# Designing a nanobody against a DUF4488 protein

The target is a DUF4488 domain-containing protein from Cytophagales, possibly a single domain of it.

Target sequence: MKKTLFIICISLLSTAISYGQGQNDFSGSWMYSVTDTPYGNFYGTIILNKSGETYNGKVVNKAGKQYTLDVLRVKGNRLVFSSNVEETNSIFNCSFKGDSVLATIEVKGDKFLYKLKGKKVSGK

Starting nanobody, numbered sequentially rather than by an antibody scheme: DVQLVESGGGLVQAGGSLRLSCAASGFTFSDHRMYWGRQAPGKGREWVSGIAPKSGRTAYASSVKGRFTISRDNAKNTLYLQMNNLKPEDTALYYCVKPRGDFGVWGPLSPEDYYWGQGTQVTVSS

This is the structural model for those sequences.
Amino acid sequence: MKKTLFIICISLLSTAISYGQGQNDFSGSWMYSVTDTPYGNFYGTIILNKSGETYNGKVVNKAGKQYTLDVLRVKGNRLVFSSNVEETNSIFNCSFKGDSVLATIEVKGDKFLYKLKGKKVSGK
Amino acid sequence: DVQLVESGGGLVQAGGSLRLSCAASGFTFSDHRMYWGRQAPGKGREWVSGIAPKSGRTAYASSVKGRFTISRDNAKNTLYLQMNNLKPEDTALYYCVKPRGDFGVWGPLSPEDYYWGQGTQVTVSS
């Protein structure tokens, strides 16, 4: 039962997801924004579930469309993943600090890096 | 009232250049991303290029990348499209486009989600 429920932001699997207390534990739901782009502003939620020494999860945009994410690297407070979110071939280079995340987004065919800001959803 | 008035279209030989302008009014131009769109005969409305409001970051459809350059002059409330190395397939009615909201959408332009000018015709002869 690693699947995140469509209507629920909280996994039934207990510990690491809700607390975020482990050093370098990025599990949880992270509300994000990407602004000042030539395509408009993008909002959504990155959902991460710890799986051994890596993560699985998904990105859900504001319209509720879900995209898989593929973790490419985890090191220290950084997590790199790819996703086809918003129908773009994107690589997210995330830096986590407490309940905040900052990321750069590399879109295939675009040399400029987009900026993402995110916040962890409070546990209820 | 949002108003978008395009100009600068015309007839041009293949390989030529044109510069389109769009005079914008009825909103705070510098706060909004702007697009150029086009509609070729027998086709739907196609996104051509976009430009971010603050950074001035640009993006282009693959069919025009490297040939077209979008720019803006926020002091003059004017959007521009420099079109170089024009091809017959660039023949279309070109529109200045303002999204109704700030919410981003990748993909085809649904006319209802945007303000459109009346368009300026670009015709590229071989």

Every structure and outcome here is a computed prediction, and none has been measured in a laboratory.

## The binder's CDR3

Round 1 puts asparagine in place of the binder's Asp102, whose partners are unknown because the starting design has no reliable pose. With this change applied, predicted binding stays flat. Removing the charge does not settle the pose, and aspartate stays.

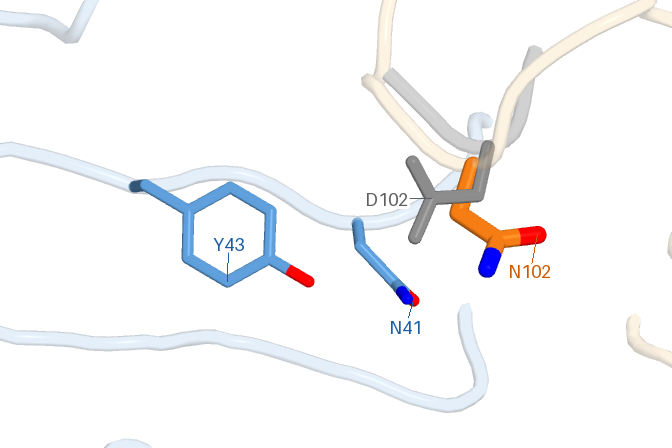
Asparagine (orange) in place of Asp102 (gray), with the target's Asn41 and Tyr43 (blue). Only one of the repeated predictions is pictured each time, with dashes for its possible hydrogen bonds; only those that persist from model to model count as bonds in the text.

Round 2 puts glutamine in place of Gly101 and serine in place of Phe103, neither of which has known contacts. With this pair, predicted affinity rises, and both are kept. A pose emerges in which Ser103 grazes the target's Asn41, Tyr43 and Lys62, while Gln101 has no lasting partner. The pair may help by reshaping CDR3, but neither change can be credited alone.

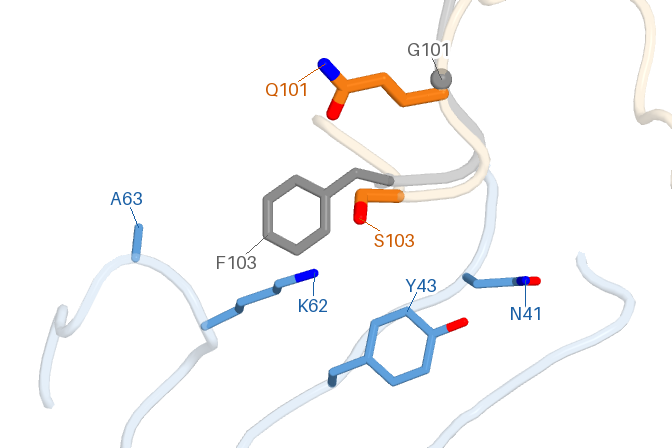
Glutamine in place of Gly101 and serine in place of Phe103, with the target's Asn41, Tyr43, Lys62 and Ala63.

## CDR2 and the target's loops

Round 3 puts lysine in place of Arg57. The arginine forms a salt bridge with the target's Asp36, hydrogen-bonds to the backbone of Asp36 and Leu113, and rests against Pro38, Phe112 and Tyr114. The variant's predicted binding outperforms the best design so far, and lysine is carried forward.

Lys57 retains only the contacts with Phe112, Leu113 and Tyr114. The binder's Lys54 now lies against the target's Asp36, while its Trp47 leaves the target's Tyr39. The contacts do not readily explain why giving up a salt bridge helps.

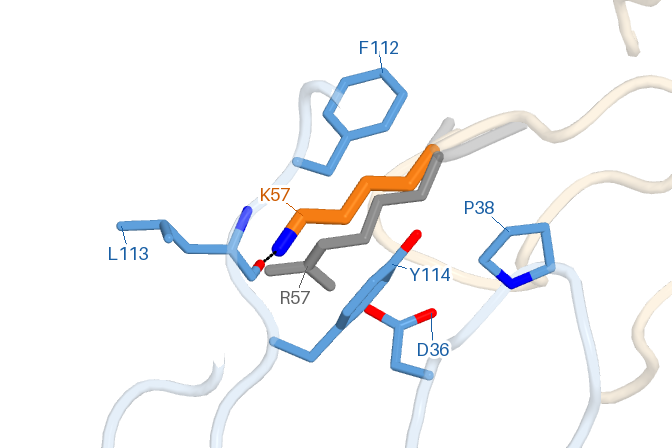
Lysine in place of Arg57, with the target's Asp36, Pro38, Phe112, Leu113 and Tyr114.

Round 4 puts leucine in place of Ala52 and tryptophan in place of Ala59. Ala52 nestles against the target's Asp36, Thr37 and Pro38, and Ala59 against Pro38 and Tyr39. If both changes are made, binding is predicted to go down sharply, so the alanines stay. No reliable pose remains. Either larger side chain, or both, probably crowds the target's loop.

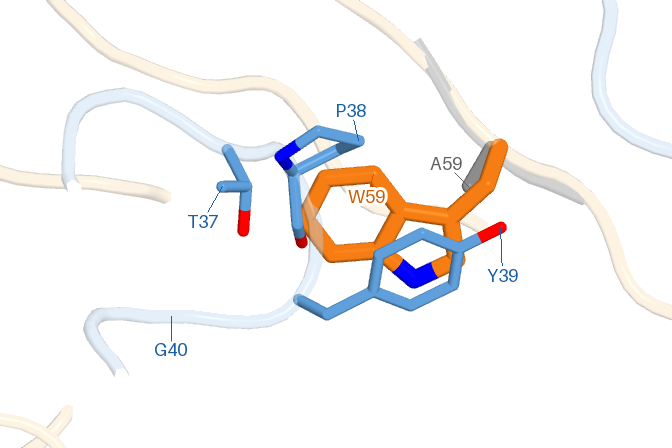
Tryptophan in place of Ala59, laid onto the earlier pose beside the target's Thr37 to Gly40.

Round 5 puts aspartate in place of Lys57, which lies along the target's Phe112 and Tyr114 and bonds to the Leu113 backbone. With aspartate, modelled affinity falls, and lysine is retained. Asp57 touches the target's Pro38 and Phe112 but misses Leu113 and Tyr114. The binder's Trp47 regains the target's Tyr39, while its Pro53 loses Asp36. A short acid probably lacks the reach, and it cannot donate a hydrogen bond to a backbone carbonyl.

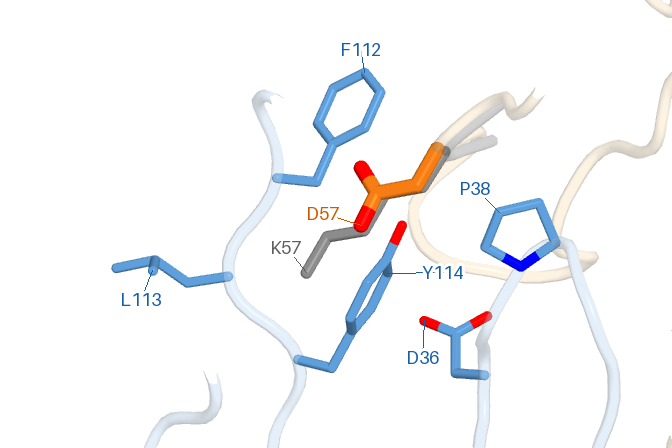
Aspartate in place of Lys57, with the target's Pro38, Phe112, Leu113 and Tyr114.

## Around the target's Asp36 to Gly40 loop

Round 6 puts valine in place of Arg33 in CDR1. The arginine lies over the target's Tyr39 and Gly40 and hydrogen-bonds to the Tyr39 backbone. The valine variant is predicted to outperform the best design so far and takes its place.

Val33 sits against the target's Pro38 and Gly40. The binder's Tyr35 and Trp47 now both meet the target's Tyr39, and its Asp102 gains packing with Tyr43 while losing a backbone bond to Asn41. A compact side chain seems to leave room for aromatic neighbours to close around Tyr39.

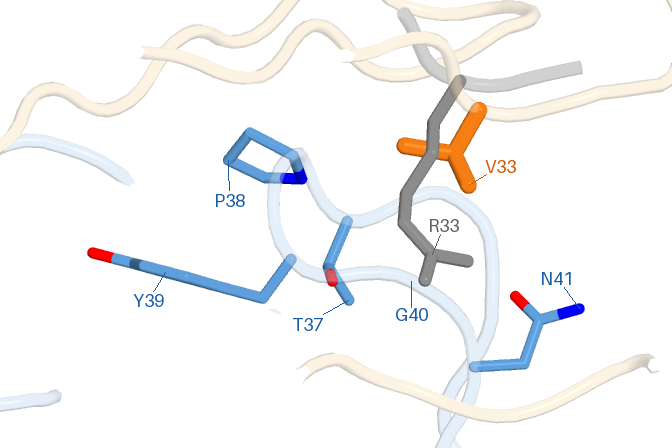
Valine in place of Arg33, with the target's Pro38, Tyr39 and Gly40.

Round 7 puts glutamate in place of Pro53, which rests on the target's Asp36. If this change is applied, predicted binding stays about level, and proline remains. Glu53 keeps the packing and adds hydrogen bonds with Asp36, one through the backbone NH that proline lacks. It also brings two negative charges together, and the binder's Val105 loses its backbone bond to the target's Tyr39. Gains and costs plausibly cancel.

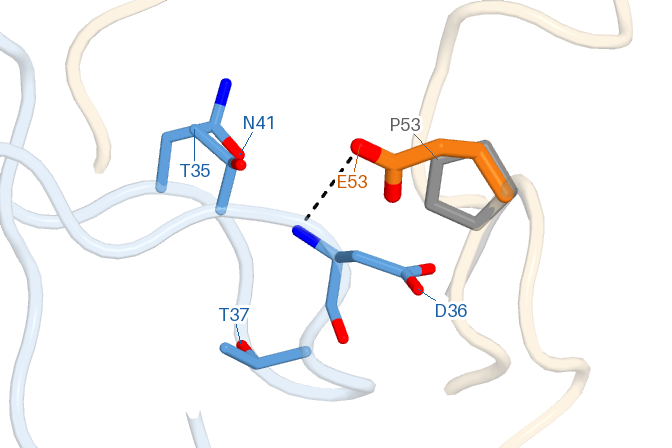
Glutamate in place of Pro53, with the target's Asp36 and Thr37.

Round 8 puts lysine in place of Pro53 and alanine in place of Ser55. Both original residues meet the target's Asp36, the proline by packing and the serine through backbone and side-chain hydrogen bonds. With the pair, predicted affinity falls steeply, and neither is kept.

Lys53 touches Asp36 and bonds to it through its backbone, but Ala55 has no lasting contact. The binder's Asp102 also loses packing with the target's Tyr43, and its Val105 loses the bond to Tyr39. Since position 53 tolerated glutamate, the missing serine hydroxyl is the likelier cause, though it is not tested alone.

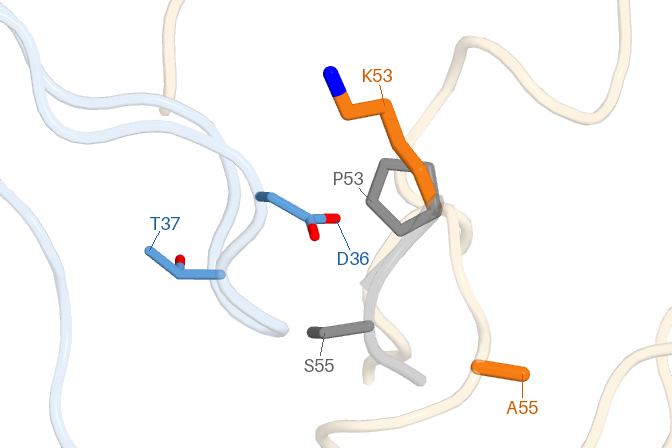
Lysine in place of Pro53 and alanine in place of Ser55, with the target's Asp36 and Thr37.

Round 9 puts glycine in place of Lys57, the partner of the target's Phe112, Leu113 and Tyr114. This variant's modelled binding underperforms the best design so far, and it is set aside. Gly57 only brushes the target's Pro38 and Phe112. New bonds from the binder's Asp102 and Ser103 to the target's Asn41 and Lys62, respectively, do not compensate. As with aspartate, the result suggests that this position needs length.

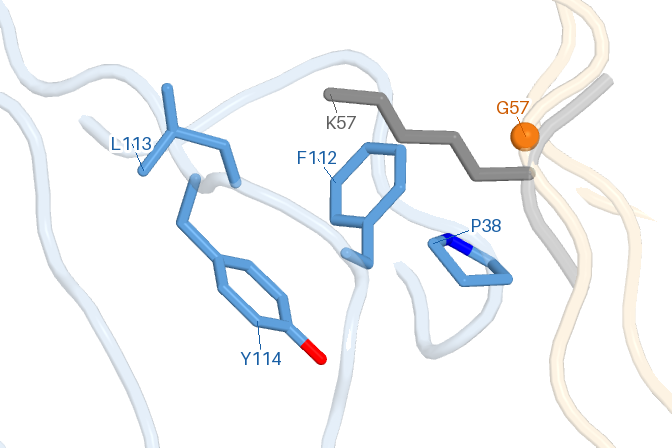
Glycine in place of Lys57, with the target's Pro38, Phe112, Leu113 and Tyr114.

Round 10 puts leucine in place of Gly50, which lightly touches the target's Pro38, and tyrosine in place of Trp106, which leans on the target's Glu86. If both are applied, binding is expected to go down sharply, so both are dropped. The variant has no dependable pose. Leucine may crowd Pro38, or tyrosine may fill the tryptophan's space poorly, and this round cannot separate the two.

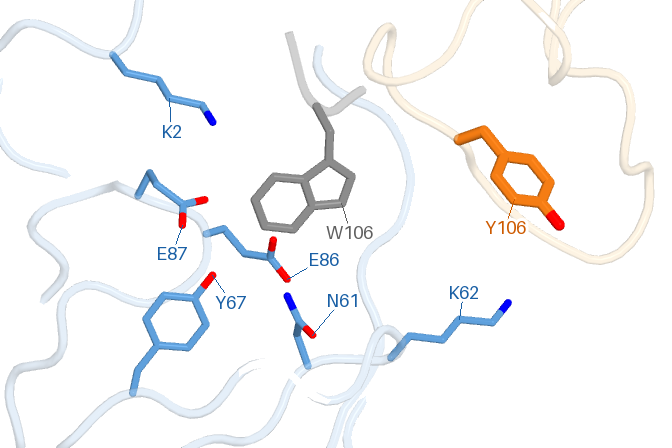
Tyrosine in place of Trp106, laid onto the earlier pose near the target's Asn61, Lys62, Glu86 and Glu87.

Round 11 puts glycine in place of Lys54, which lies against the target's Asp36 and bonds to it through its backbone. With glycine, predicted affinity falls, and lysine stays.

The backbone bond survives, but the packing goes. The binder's Asp102 trades its side-chain bond to the target's Asn41 and its packing with Asn41 and Tyr43 for a backbone bond to Asn41, while its Trp106 gains a bond to the target's Glu86 backbone. Lysine may both cover Asp36 and hold CDR2 steadier than glycine can.

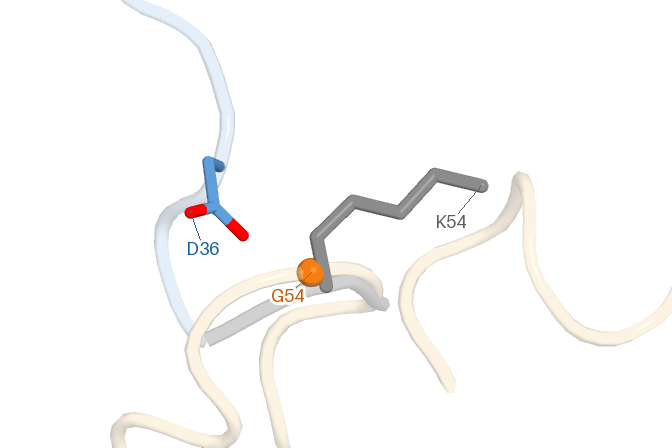
Glycine in place of Lys54, with the target's Asp36.

Round 12 puts arginine in place of Ala52, which is tucked against the target's Asp36, Thr37 and Pro38. The variant's predicted binding falls far short of the best design so far, and alanine is retained. No reliable pose is found. Although arginine could in principle pair with Asp36, the site appears too tight for it. This single change shows that enlarging position 52 can be enough to upset the modelled complex.

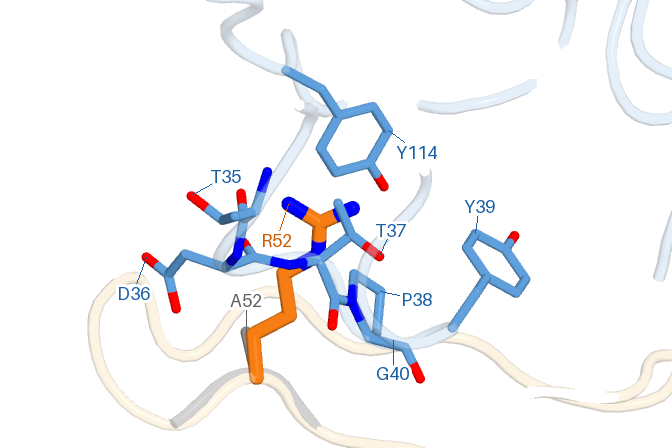
Arginine in place of Ala52, laid onto the earlier pose beside the target's Asp36, Thr37 and Pro38.

Round 13 puts methionine in place of Val33, which touches the target's Pro38 and Gly40. If methionine is introduced, predicted binding goes down, so valine stays. Met33 lies on Tyr39 and Gly40, as arginine did. The binder's Tyr35 and Val105 lose packing and a backbone bond, respectively, with the target's Tyr39, while its Asp102 regains the backbone bond to Asn41. Long side chains here seem to compete with Tyr35 for the target's tyrosine.

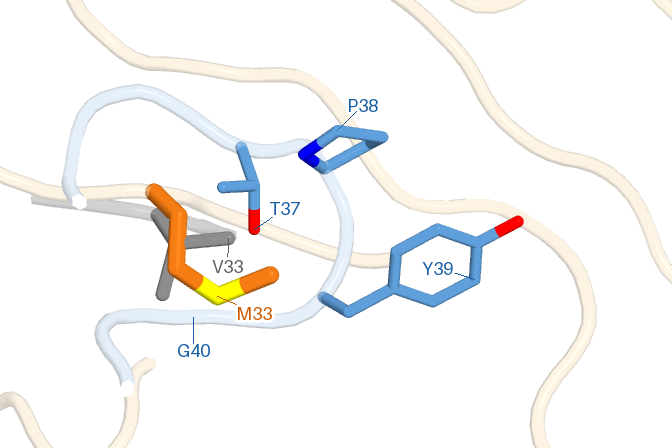
Methionine in place of Val33, with the target's Pro38, Tyr39 and Gly40.

## Across the three CDRs

Round 14 puts lysine in place of Gly107, a CDR3 residue with no lasting target contact. With lysine, predicted affinity rises greatly, and the change is carried forward.

Lys107 makes no lasting contact either, but its neighbours shift. The binder's Gly104 moves its backbone bond from the target's Asn41 to Tyr43, in a strand. The binder's Val105 gives up its bond to the target's Tyr39 and settles against Asn61 and Lys62. Replacing a flexible glycine may favor a CDR3 shape that fits this surface better.

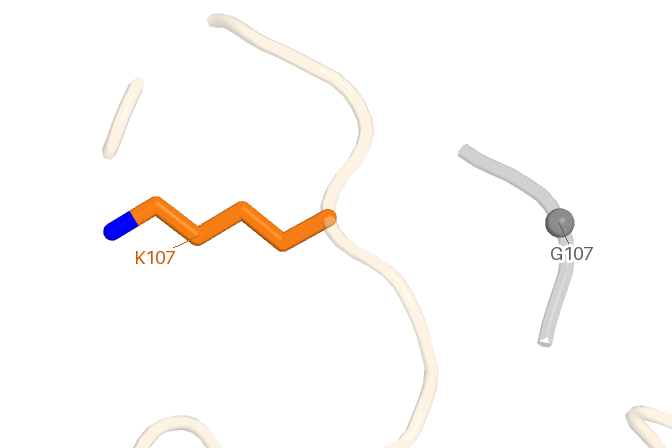
Lysine in place of Gly107, with the old binder laid onto the new pose and no target residue close enough to draw.

Round 15 puts alanine in place of Val33 and aspartate in place of Tyr35. Val33 touches the target's Pro38 and Gly40, while Tyr35 lies against Tyr39 and bonds to its backbone. The variant is predicted to underperform the best design so far by a wide margin and is discarded.

Both new residues merely skim the target's loop. The binder's Asp102 loses its bonds to the target's Asn41 and Tyr43, and its Gly104 slips back from Tyr43 to Asn41, although its Trp106 gains the target's Thr88. Shrinking both side chains probably leaves the loop poorly supported, but their shares are unknown.

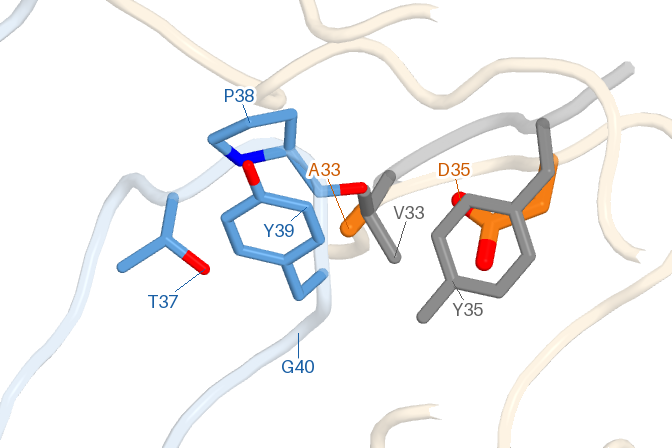
Alanine in place of Val33 and aspartate in place of Tyr35, with the target's Thr37 to Gly40.

Round 16 puts asparagine in place of Ala52, next to the target's Asp36 to Pro38, and threonine in place of Lys57, next to its Phe112 to Tyr114. If both are applied, predicted binding goes down steeply, and neither is adopted. The pose becomes unreliable. Crowding at 52 and lost reach at 57 both fit earlier rounds, and either could be responsible.

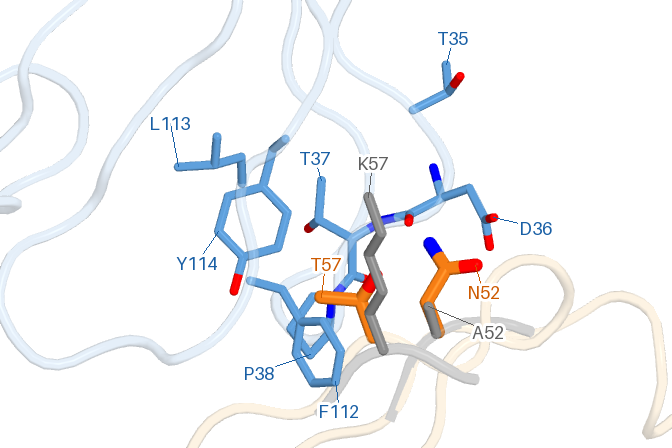
Asparagine in place of Ala52 and threonine in place of Lys57, laid onto the earlier pose near the target's Asp36 to Pro38 and Phe112 to Tyr114.

## The whole interface

The best design overall comes from round 14 and carries Val33, Lys57, Gln101, Ser103 and Lys107. It has a confidently modelled interface and is predicted to bind far better than the start.

Final sequence: DVQLVESGGGLVQAGGSLRLSCAASGFTFSDHVMYWGRQAPGKGREWVSGIAPKSGKTAYASSVKGRFTISRDNAKNTLYLQMNNLKPEDTALYYCVKPRQDSGVWKPLSPEDYYWGQGTQVTVSS

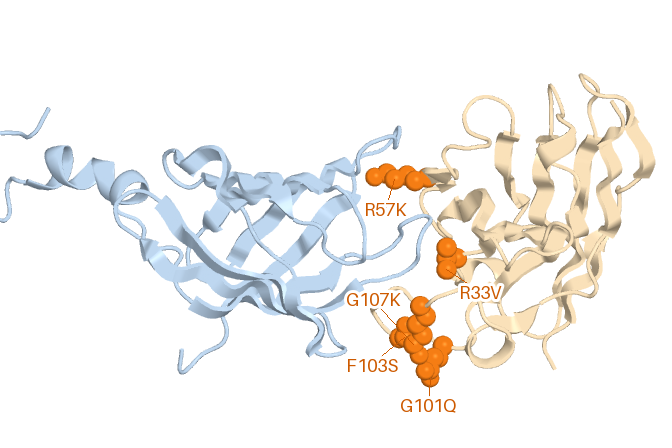
The final complex, with the target pale blue, the binder pale orange and side chains that differ from the start as orange spheres.

The predictions favor a close fit around the target's Asp36 to Gly40 loop. On the binder, that means compact valine at 33, alanine at 52, and probably small residues at 50 and 59, with Tyr35 and Trp47 against the target's Tyr39. The binder's Lys54 and Ser55 supply packing and hydrogen bonds to the target's Asp36. At binder position 57, lysine does best of the residues tried, reaching the target's Phe112, Leu113 and Tyr114.

In CDR3, the favored shape comes with lysine rather than glycine at 107. It sets the binder's Asp102 against the target's Asn41 and Tyr43, Gly104 against the Tyr43 backbone, Val105 against Asn61 to Ala63, and Trp106 against Tyr39, Phe42 and Glu86.

The predictions disfavor bulk at binder position 52, long side chains at 33, glycine at 54 and short residues at 57. Removing Ser55, Tyr35 or Trp106 also looks risky, though each was changed only as part of a pair.